# Shaping a nanobody interface on the arginine decarboxylase AaxB

An isoleucine flanked by a glutamate and an arginine marks this site on the pyruvoyl-dependent arginine decarboxylase AaxB from Chloroflexota. It lies in a β-strand, beside a helix rich in charged side chains.

Target sequence: MFQPKYACLVTGASEGETELNAFDNALLEAGIGDINLIKASSIMPPEVEVVQELGTLGKGAFLPVVYTAVSSKQRGDILVAAIGYGRSDDGFGVIMEASDVNRQEEEVRKEVEEKIKFAFARRGIALEEIRVLSKTHKVQECGCVIAACVFY

Starting nanobody (VHH): QVQLVESGGGSVQAGGSLRLSCAASGSTSSLYLMGWFRQAPGKEREGVAALDTLFGNTYYANSVKGRFTVSLDNAKNTVYLQMNSLKPEDTALYYCAAGDTFFRKGLLSERYNYWGQGTQVTVSA

Backbone model:
Amino acid sequence: MFQPKYACLVTGASEGETELNAFDNALLEAGIGDINLIKASSIMPPEVEVVQELGTLGKGAFLPVVYTAVSSKQRGDILVAAIGYGRSDDGFGVIMEASDVNRQEEEVRKEVEEKIKFAFARRGIALEEIRVLSKTHKVQECGCVIAACVFY
Amino acid sequence: QVQLVESGGGSVQAGGSLRLSCAASGSTSSLYLMGWFRQAPGKEREGVAALDTLFGNTYYANSVKGRFTVSLDNAKNTVYLQMNSLKPEDTALYYCAAGDTFFRKGLLSERYNYWGQGTQVTVSA
């Protein structure tokens, strides 16, 4: 049973020859391009320490990640991705994300905040801590942006 | 990154007023907490006043409630500390601080990851 010690919010954006290559390149910029992502849903474990900078990850490791990504081949598109967490006083919480094309970064960040608020309201728990990280990218030929919470 | 620059410090007689300003630049849209801390010689740094941008709450140390007011001018990305009825005990180096993580208890210095250089406030008896 995997029990992560740390969580870190990361973002990345890049261009690539194909959409998958742009995604791979965006993962590399985010510092998680050399691991296998196991998609996790939306739960922050209470024991996990959130760190500001990503630690060393073993190449090829299989790590749980909550993430969103968006790509476009339309020159001039502005890509936006945001991810955030909210925690209660015991550290339990949620991780929410949003991404879009040609929306204001602040609007996408507020969408993440609202998703977190809704999740806490539905669970009947108090929101004691919140942090949101976001990234934008202007597409040149084929671009991708990612926002992620990686557990390790 | 975020840079914080304080101004408005100086010397004043007890009972007087001062207004401190802190201009924020850089990635300011990511900031959830903005506030003021102070450190007198030989003492630990303590929280004075803060506000959050998520719920609009303000936070004050008991020693300054009713005398100090924190406010934010979003158009200028500037946080202010209006200090009235100043006492000699308010003499300290005042720091502006900002945090990119919201915490409901906004006066704990460990919740802030950006700090200004400080501005001196001196209150004579």
């Amino acid at each position: 049973m995997f029990q992560p010690k740390y969580a870190c919010l990361v973002t990345g954006a890049s261009e690539g020859e194909t959409e998958l290559n742009a995604f791979d390149n965006a993962l590399l910029e985010a510092g998680i391009g050399d691991i296998n992502l196991i998609k996790a849903s939306s739960i922050m474990p209470p024991e996990v320490e959130v760190v500001q900078e990503l630690g060393t990850l073993g190449k090829g490791a299989f790590l749980p990640v909550v993430y969103t990504a968006v790509s476009s081949k339309q020159r001039g598109d502005i890509l936006v991705a945001a991810i955030g967490y909210g925690r209660s006083d015991d550290g339990f919480g949620v991780i929410m994300e949003a991404s879009d094309v040609n929306r204001q970064e602040e609007e996408v960040r507020k969408e993440v905040e609202e998703k977190i608020k809704f999740a806490f309201a539905r669970r009947g728990i108090a929101l004691e801590e919140i942090r949101v990280l976001s990234k934008t990218h202007k597409v040149q030929e084929c671009g991708c942006v990612i926002a992620a919470c990686v557990f390790y | 990154q975020v840079q914080l620059v304080e101004s408005g410090g100086g010397s004043v007689q007890a009972g007087g007023s001062l207004r401190l300003s802190c201009a924020a630049s850089g990635s300011t849209s990511s900031l959830y907490l903005m506030g003021w801390f102070r450190q007198a010689p030989g003492k630990e740094r303590e929280g004075v006043a803060a506000l959050d941008t998520l719920f609009g709450n303000t936070y004050y140390a008991n020693s300054v409630k009713g005398r100090f007011t924190v406010s934010l001018d979003n158009a200028k990305n500037t946080v202010y500390l209006q200090m009235n009825s100043l006492k000699p005990e308010d003499t300290a180096l005042y720091y502006c601080a900002a945090g990119d993580t919201f915490f409901r208890k906004g006066l704990l210095s460990e919740r802030y990851n950006y700090w200004g250089q400080g501005t001196q406030v001196t209150v004579s008896a």

All structures and binding effects are computed rather than measured. Numbering is sequential along each chain, not by an antibody scheme, and every mutation is in the binder.

## The strand and the neighbouring helix

The first variant carries F102W in CDR3. F102 lies against target E128, E129 and I130 and pairs its backbone with I130. The variant's predicted grip is tighter than before, and it becomes the working design. W102 keeps those contacts and reaches target L127, so the larger ring probably buries more nonpolar surface.

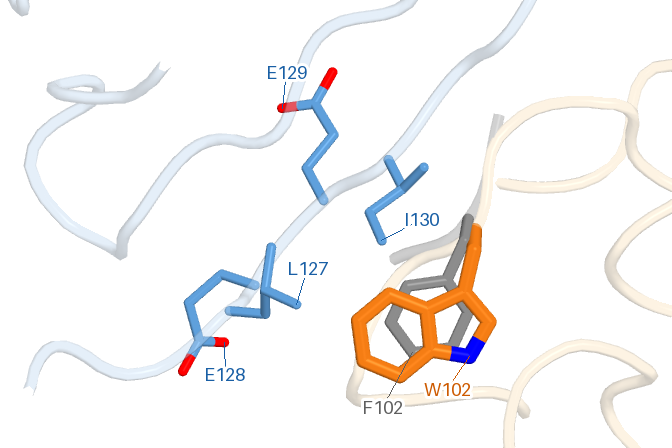
F102W beside target L127 to I130, with the old side chain gray, the new one orange and target residues blue. The close-ups each come from a single predicted structure, whose polar contacts are dashed; only those that persist from model to model count as bonds in the text.

Next come S29Y, D100E and S109P. In CDR1, S29 makes a backbone hydrogen bond to target R109; in CDR3, D100 grazes target R131 and S109 has no lasting contact. In terms of binding, the mutations are predicted to make the binder superior to the working design, and all are kept. Y29 hydrogen-bonds to target E105 and rests on E105 and R109, while binder F55 gains target I130. E100 and P109 contact little or nothing, making tyrosine the likeliest contributor, though it is not tested alone.

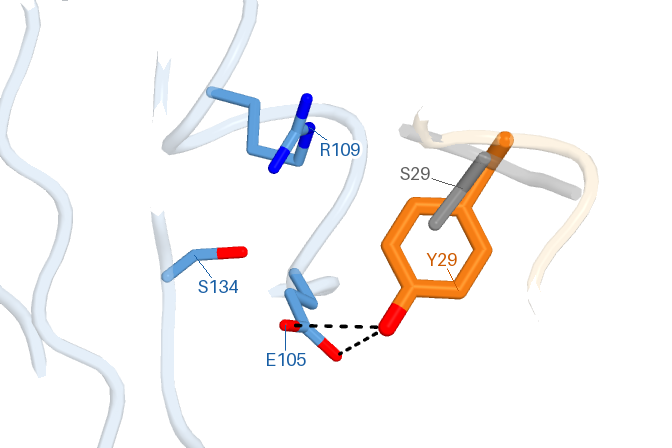
S29Y with target E105, R109 and S134.

Y32H, L54F and R104Y span the three CDRs. Y32 hydrogen-bonds to target E113 and touches V132, L54 contacts target E113, K117 and I130, and R104 holds target E128 through its backbone and a salt bridge. If we introduce these mutations, we expect far looser binding, so the working design stands. The variant cannot be placed reliably on the target, leaving the cause unresolved.

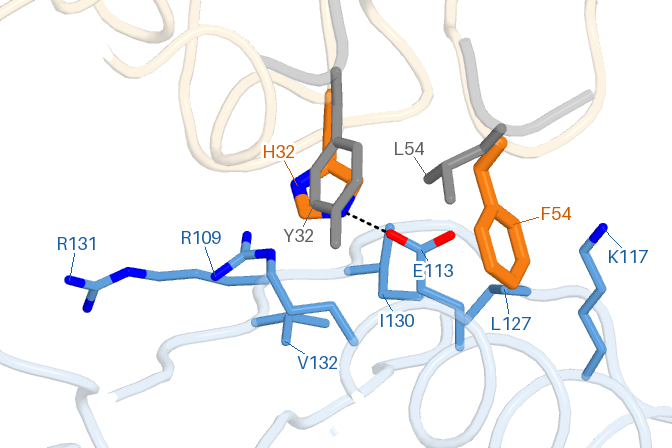
Y32H and L54F near target E113, K117, I130 and V132.

Y29L, T101S and F103L replace the tyrosine on target E105 and R109 and residues lying on target E129, with T101 also touching R131. Once they are introduced, the modelled interaction weakens, and they are dropped. L29 loses the E105 hydrogen bond, S101 and L103 pair their backbones with target I130 and E128, and binder L54 and F55 leave I130. CDR3 appears to slip along the strand into a less favourable register.

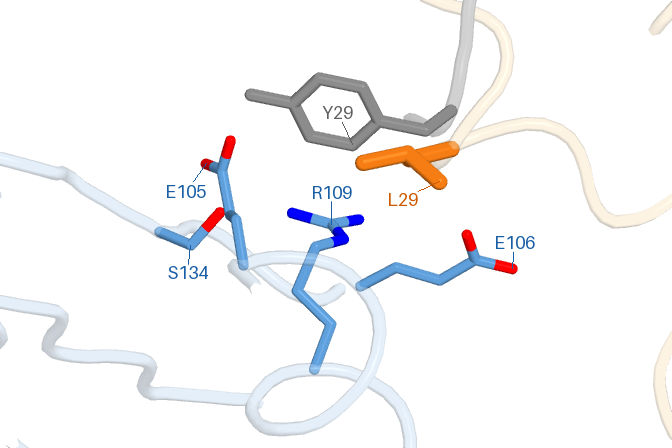
Y29L with target E105, E106 and R109.

## CDR3 and the rim

G56D, E100D and R111N alter the rim, where E100 brushes target I130 and R131 and the others make no stable contact. The modelled interface afterwards is plausibly as stable as before, and the mutations are not kept. The new residues remain peripheral, which probably explains the tolerance.

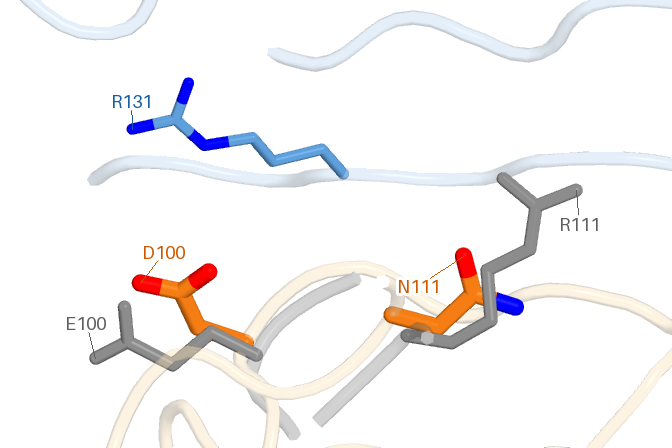
E100D and R111N with target R131.

Of the residues changed by F103Y, G106A and R111H, only F103 consistently touches the target, at E129. This variant's predicted grip is tighter, and it becomes the working design. Y103 still lies on E129, while A106 and H111 form no lasting contact, so the contacts do not explain the gain.

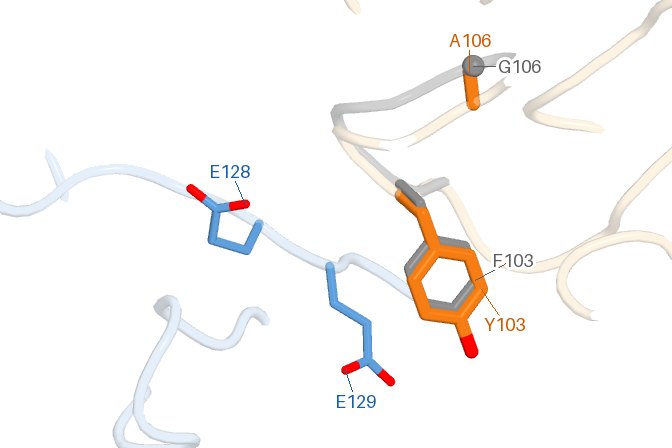
F103Y and G106A with target E128 and E129.

Y29D, W102D and R104T replace Y29, now resting on target E106, W102, which spans target L127 to I130, and the arginine paired with target E128. For binding, they are predicted to make the binder far inferior to the working design, and they are discarded. No dependable bound structure emerges. Removing aromatic rings and a positive charge while adding carboxylates plausibly suits this glutamate-rich surface poorly.

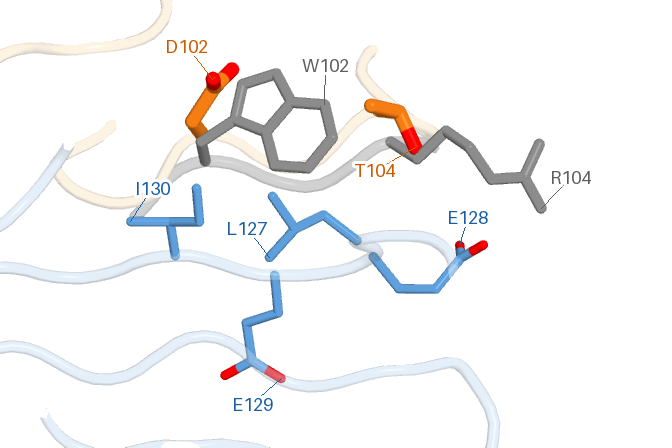
W102D and R104T laid onto the earlier design's pose, beside target L127 to I130.

L54V, W102F and R104K change the leucine on target E113, K117 and I130, together with the same tryptophan and arginine along the strand. With these introduced, we expect looser binding, and the working design is unchanged. K104 preserves the salt bridge, but V54 loses target E113, F102 loses L127 and binder T101 loses E129. The earlier single mutation at 102 suggests that the smaller ring accounts for part of the decline.

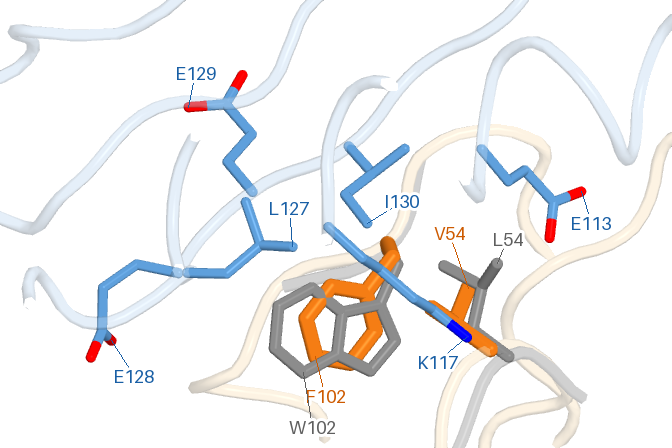
W102F and L54V with target E113, K117 and L127 to I130.

## CDR1 and CDR2 on the helix

Y29H, S30Q and Y32R all fall in CDR1. Y29 touches target E106, S30 skims R109, and Y32 hydrogen-bonds to E113 while lying against R131 and V132. Once they are introduced, the predicted interaction persists at about the same strength, and they are not adopted. H29 makes only light contact and Q30 rests on target R109. R32 forms salt bridges with target E106 and E113, perhaps offset by repulsion from R109 and lost strand packing.

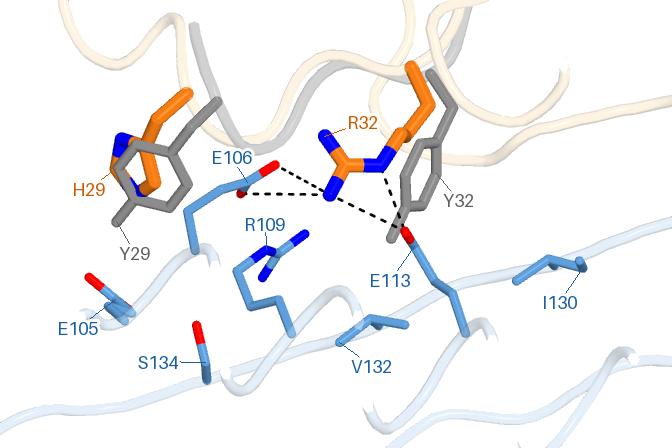
Y32R and Y29H with target E105, E106, R109 and E113.

Y29F, M34L and E100D change the tyrosine on target E106, a methionine without stable target contact and the glutamate grazing target I130 and R131. The computed interface is plausibly as stable as before, so the working design stays. F29 lies on target E105 and R109, while L34 and D100 add no contacts. The hydroxyl at 29 seems dispensable here.

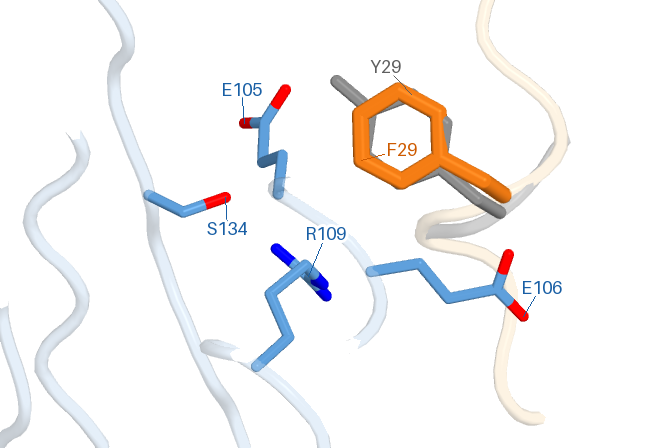
Y29F with target E105, E106 and R109.

In the L54I, G56D and G99S variant, only position 54 starts with steady contacts, lying against target E113 and I130 with a backbone hydrogen bond to K117. The predicted grip is tighter than before, and all three mutations are carried forward. I54 keeps E113 and K117 but leaves I130, and neither D56 nor S99 engages the target. The contacts offer no clear reason for the improvement.

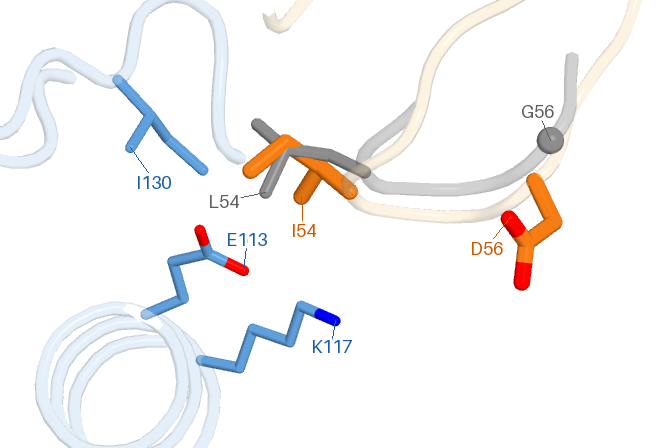
L54I and G56D with target E113, K117 and I130.

## Aromatic and charged contacts across the site

I54L, W102Y and Y103F replace residues that respectively contact target E113 and K117, L127 to I130, and E129. In predicted binding, they make the binder inferior to the working design and are set aside. L54 regains I130 and F103 keeps E129, but Y102, like phenylalanine, misses L127. That may contribute, although the other mutations also undo parts of earlier improved variants.

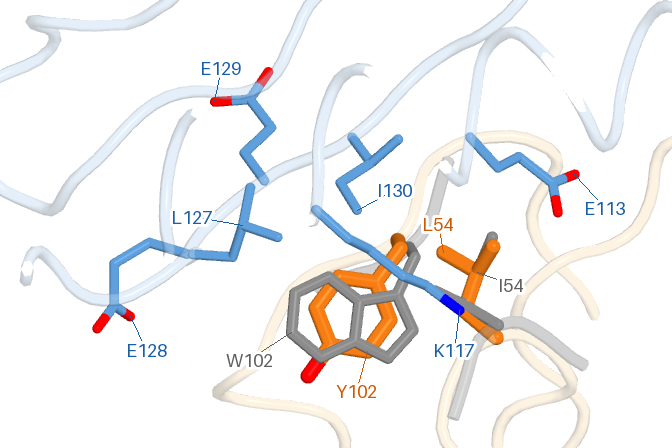
W102Y and I54L with target E113, K117 and L127 to I130.

Y29S, S30A and Y32W return to CDR1, where Y29 now hydrogen-bonds to target E105, S30 skims target R109, and Y32 hydrogen-bonds to R109 and E113. If we introduce them, we expect much looser binding, so they are not kept. S29 disengages, A30 stays marginal, and W32 lies only on target I130, R131 and V132, while binder F55 leaves I130. CDR1's lost hold on the helix is the likely cause.

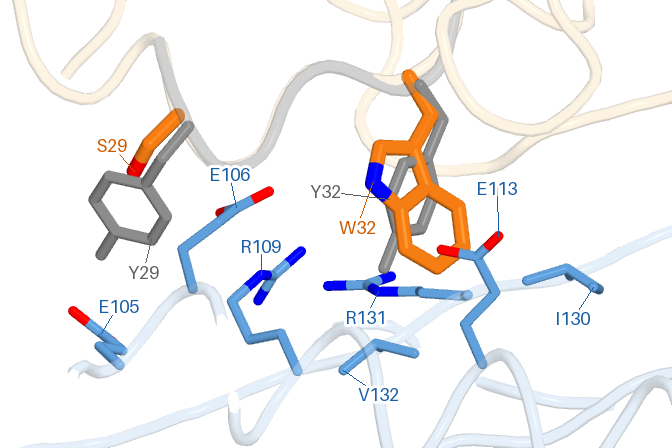
Y32W and Y29S with target E105, R109, E113 and I130 to V132.

R104F alone replaces the arginine that meets target E128 through packing, backbone pairing and a salt bridge. Once it is introduced, the modelled interaction weakens, and arginine is retained. F104 preserves the packing and pairing but cannot form the salt bridge, and binder F55 loses target I130. Positive charge therefore appears valuable here.

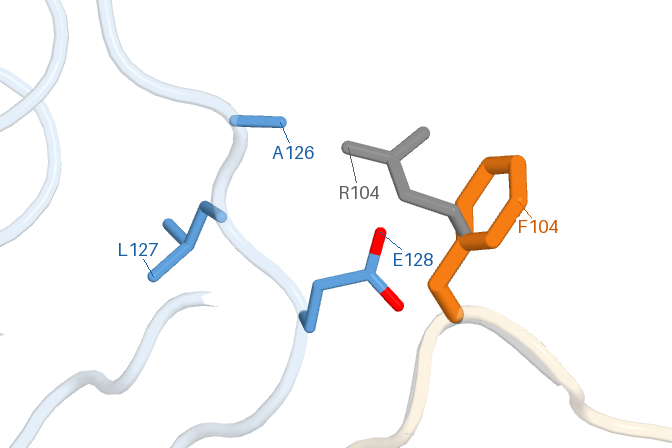
R104F with target A126, L127 and E128.

Y32F, F55G and E100D change the tyrosine bonded to target R109 and E113, the ring covering target K117 and I130, and the glutamate brushing I130 and R131. The modelled interface afterwards is plausibly far less stable, and the variant is rejected. F32 retains only target V132, G55 loses contact and D100 remains peripheral, though binder I54 gains packing on K117. Since E100D appears in neutral variants, the missing hydroxyl at 32, ring at 55, or both are probably responsible.

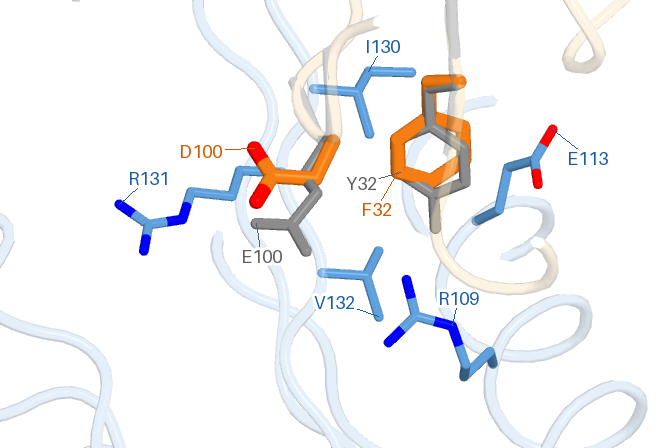
Y32F and E100D with target R109, E113 and I130 to V132.

Y29L, F55N and Y103V replace rings that lie respectively on target E105 and R109, K117 and I130, and E129. The variant's predicted grip is looser, and the working design stands. L29 touches the helix without a hydrogen bond to E105, N55 only grazes K117, and V103 keeps E129. Reduced packing at 55 plausibly contributes, but its effect is not isolated.

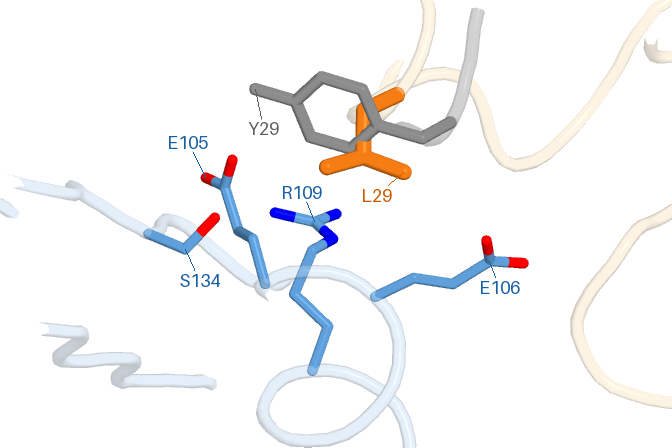
Y29L with target E105, E106 and R109.

## The whole interface

The best design carries S29Y, L54I, G56D, G99S, D100E, F102W, F103Y, G106A, S109P and R111H. It is predicted to bind far better than the starting nanobody, and its interface is modelled with confidence.

Final sequence: QVQLVESGGGSVQAGGSLRLSCAASGSTYSLYLMGWFRQAPGKEREGVAALDTIFDNTYYANSVKGRFTVSLDNAKNTVYLQMNSLKPEDTALYYCAASETWYRKALLPEHYNYWGQGTQVTVSA

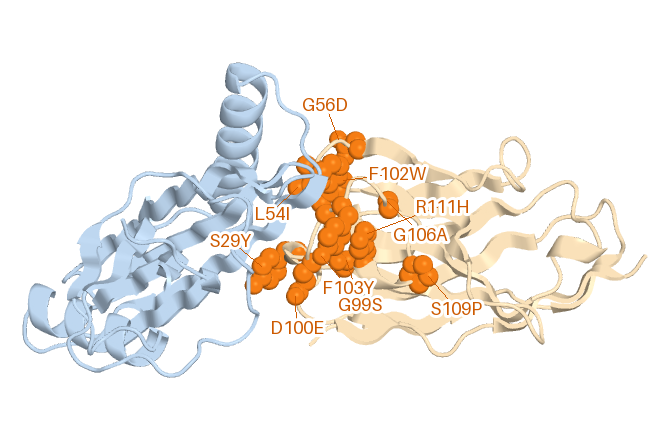
The final complex, with the target pale blue, the binder pale orange and side chains that differ from the start as orange spheres.

Along the target strand, the predictions favour a CDR3 whose positions 102 and 104 pair their backbones with target I130 and E128. Single mutations support tryptophan at 102, large enough to reach target L127, and a positive side chain at 104, here arginine, opposite E128. Binder T101 and Y103 complete the cover over target E129.

On the helix side, the evidence comes from combined mutations. It favours an aromatic ring at 29 near target E105 and R109, and a side chain at 32 that can bond to target E113, with tyrosine retained and arginine apparently tolerated. Isoleucine at 54 and phenylalanine at 55 suit the nonpolar parts of target E113, K117 and I130, while position 100 accepts either acidic residue. The predictions disfavour smaller rings at 102, loss of charge at 104, and combinations that break the polar contacts at 32, strip the ring from 55 or put carboxylates in place of the aromatics facing the target's glutamates.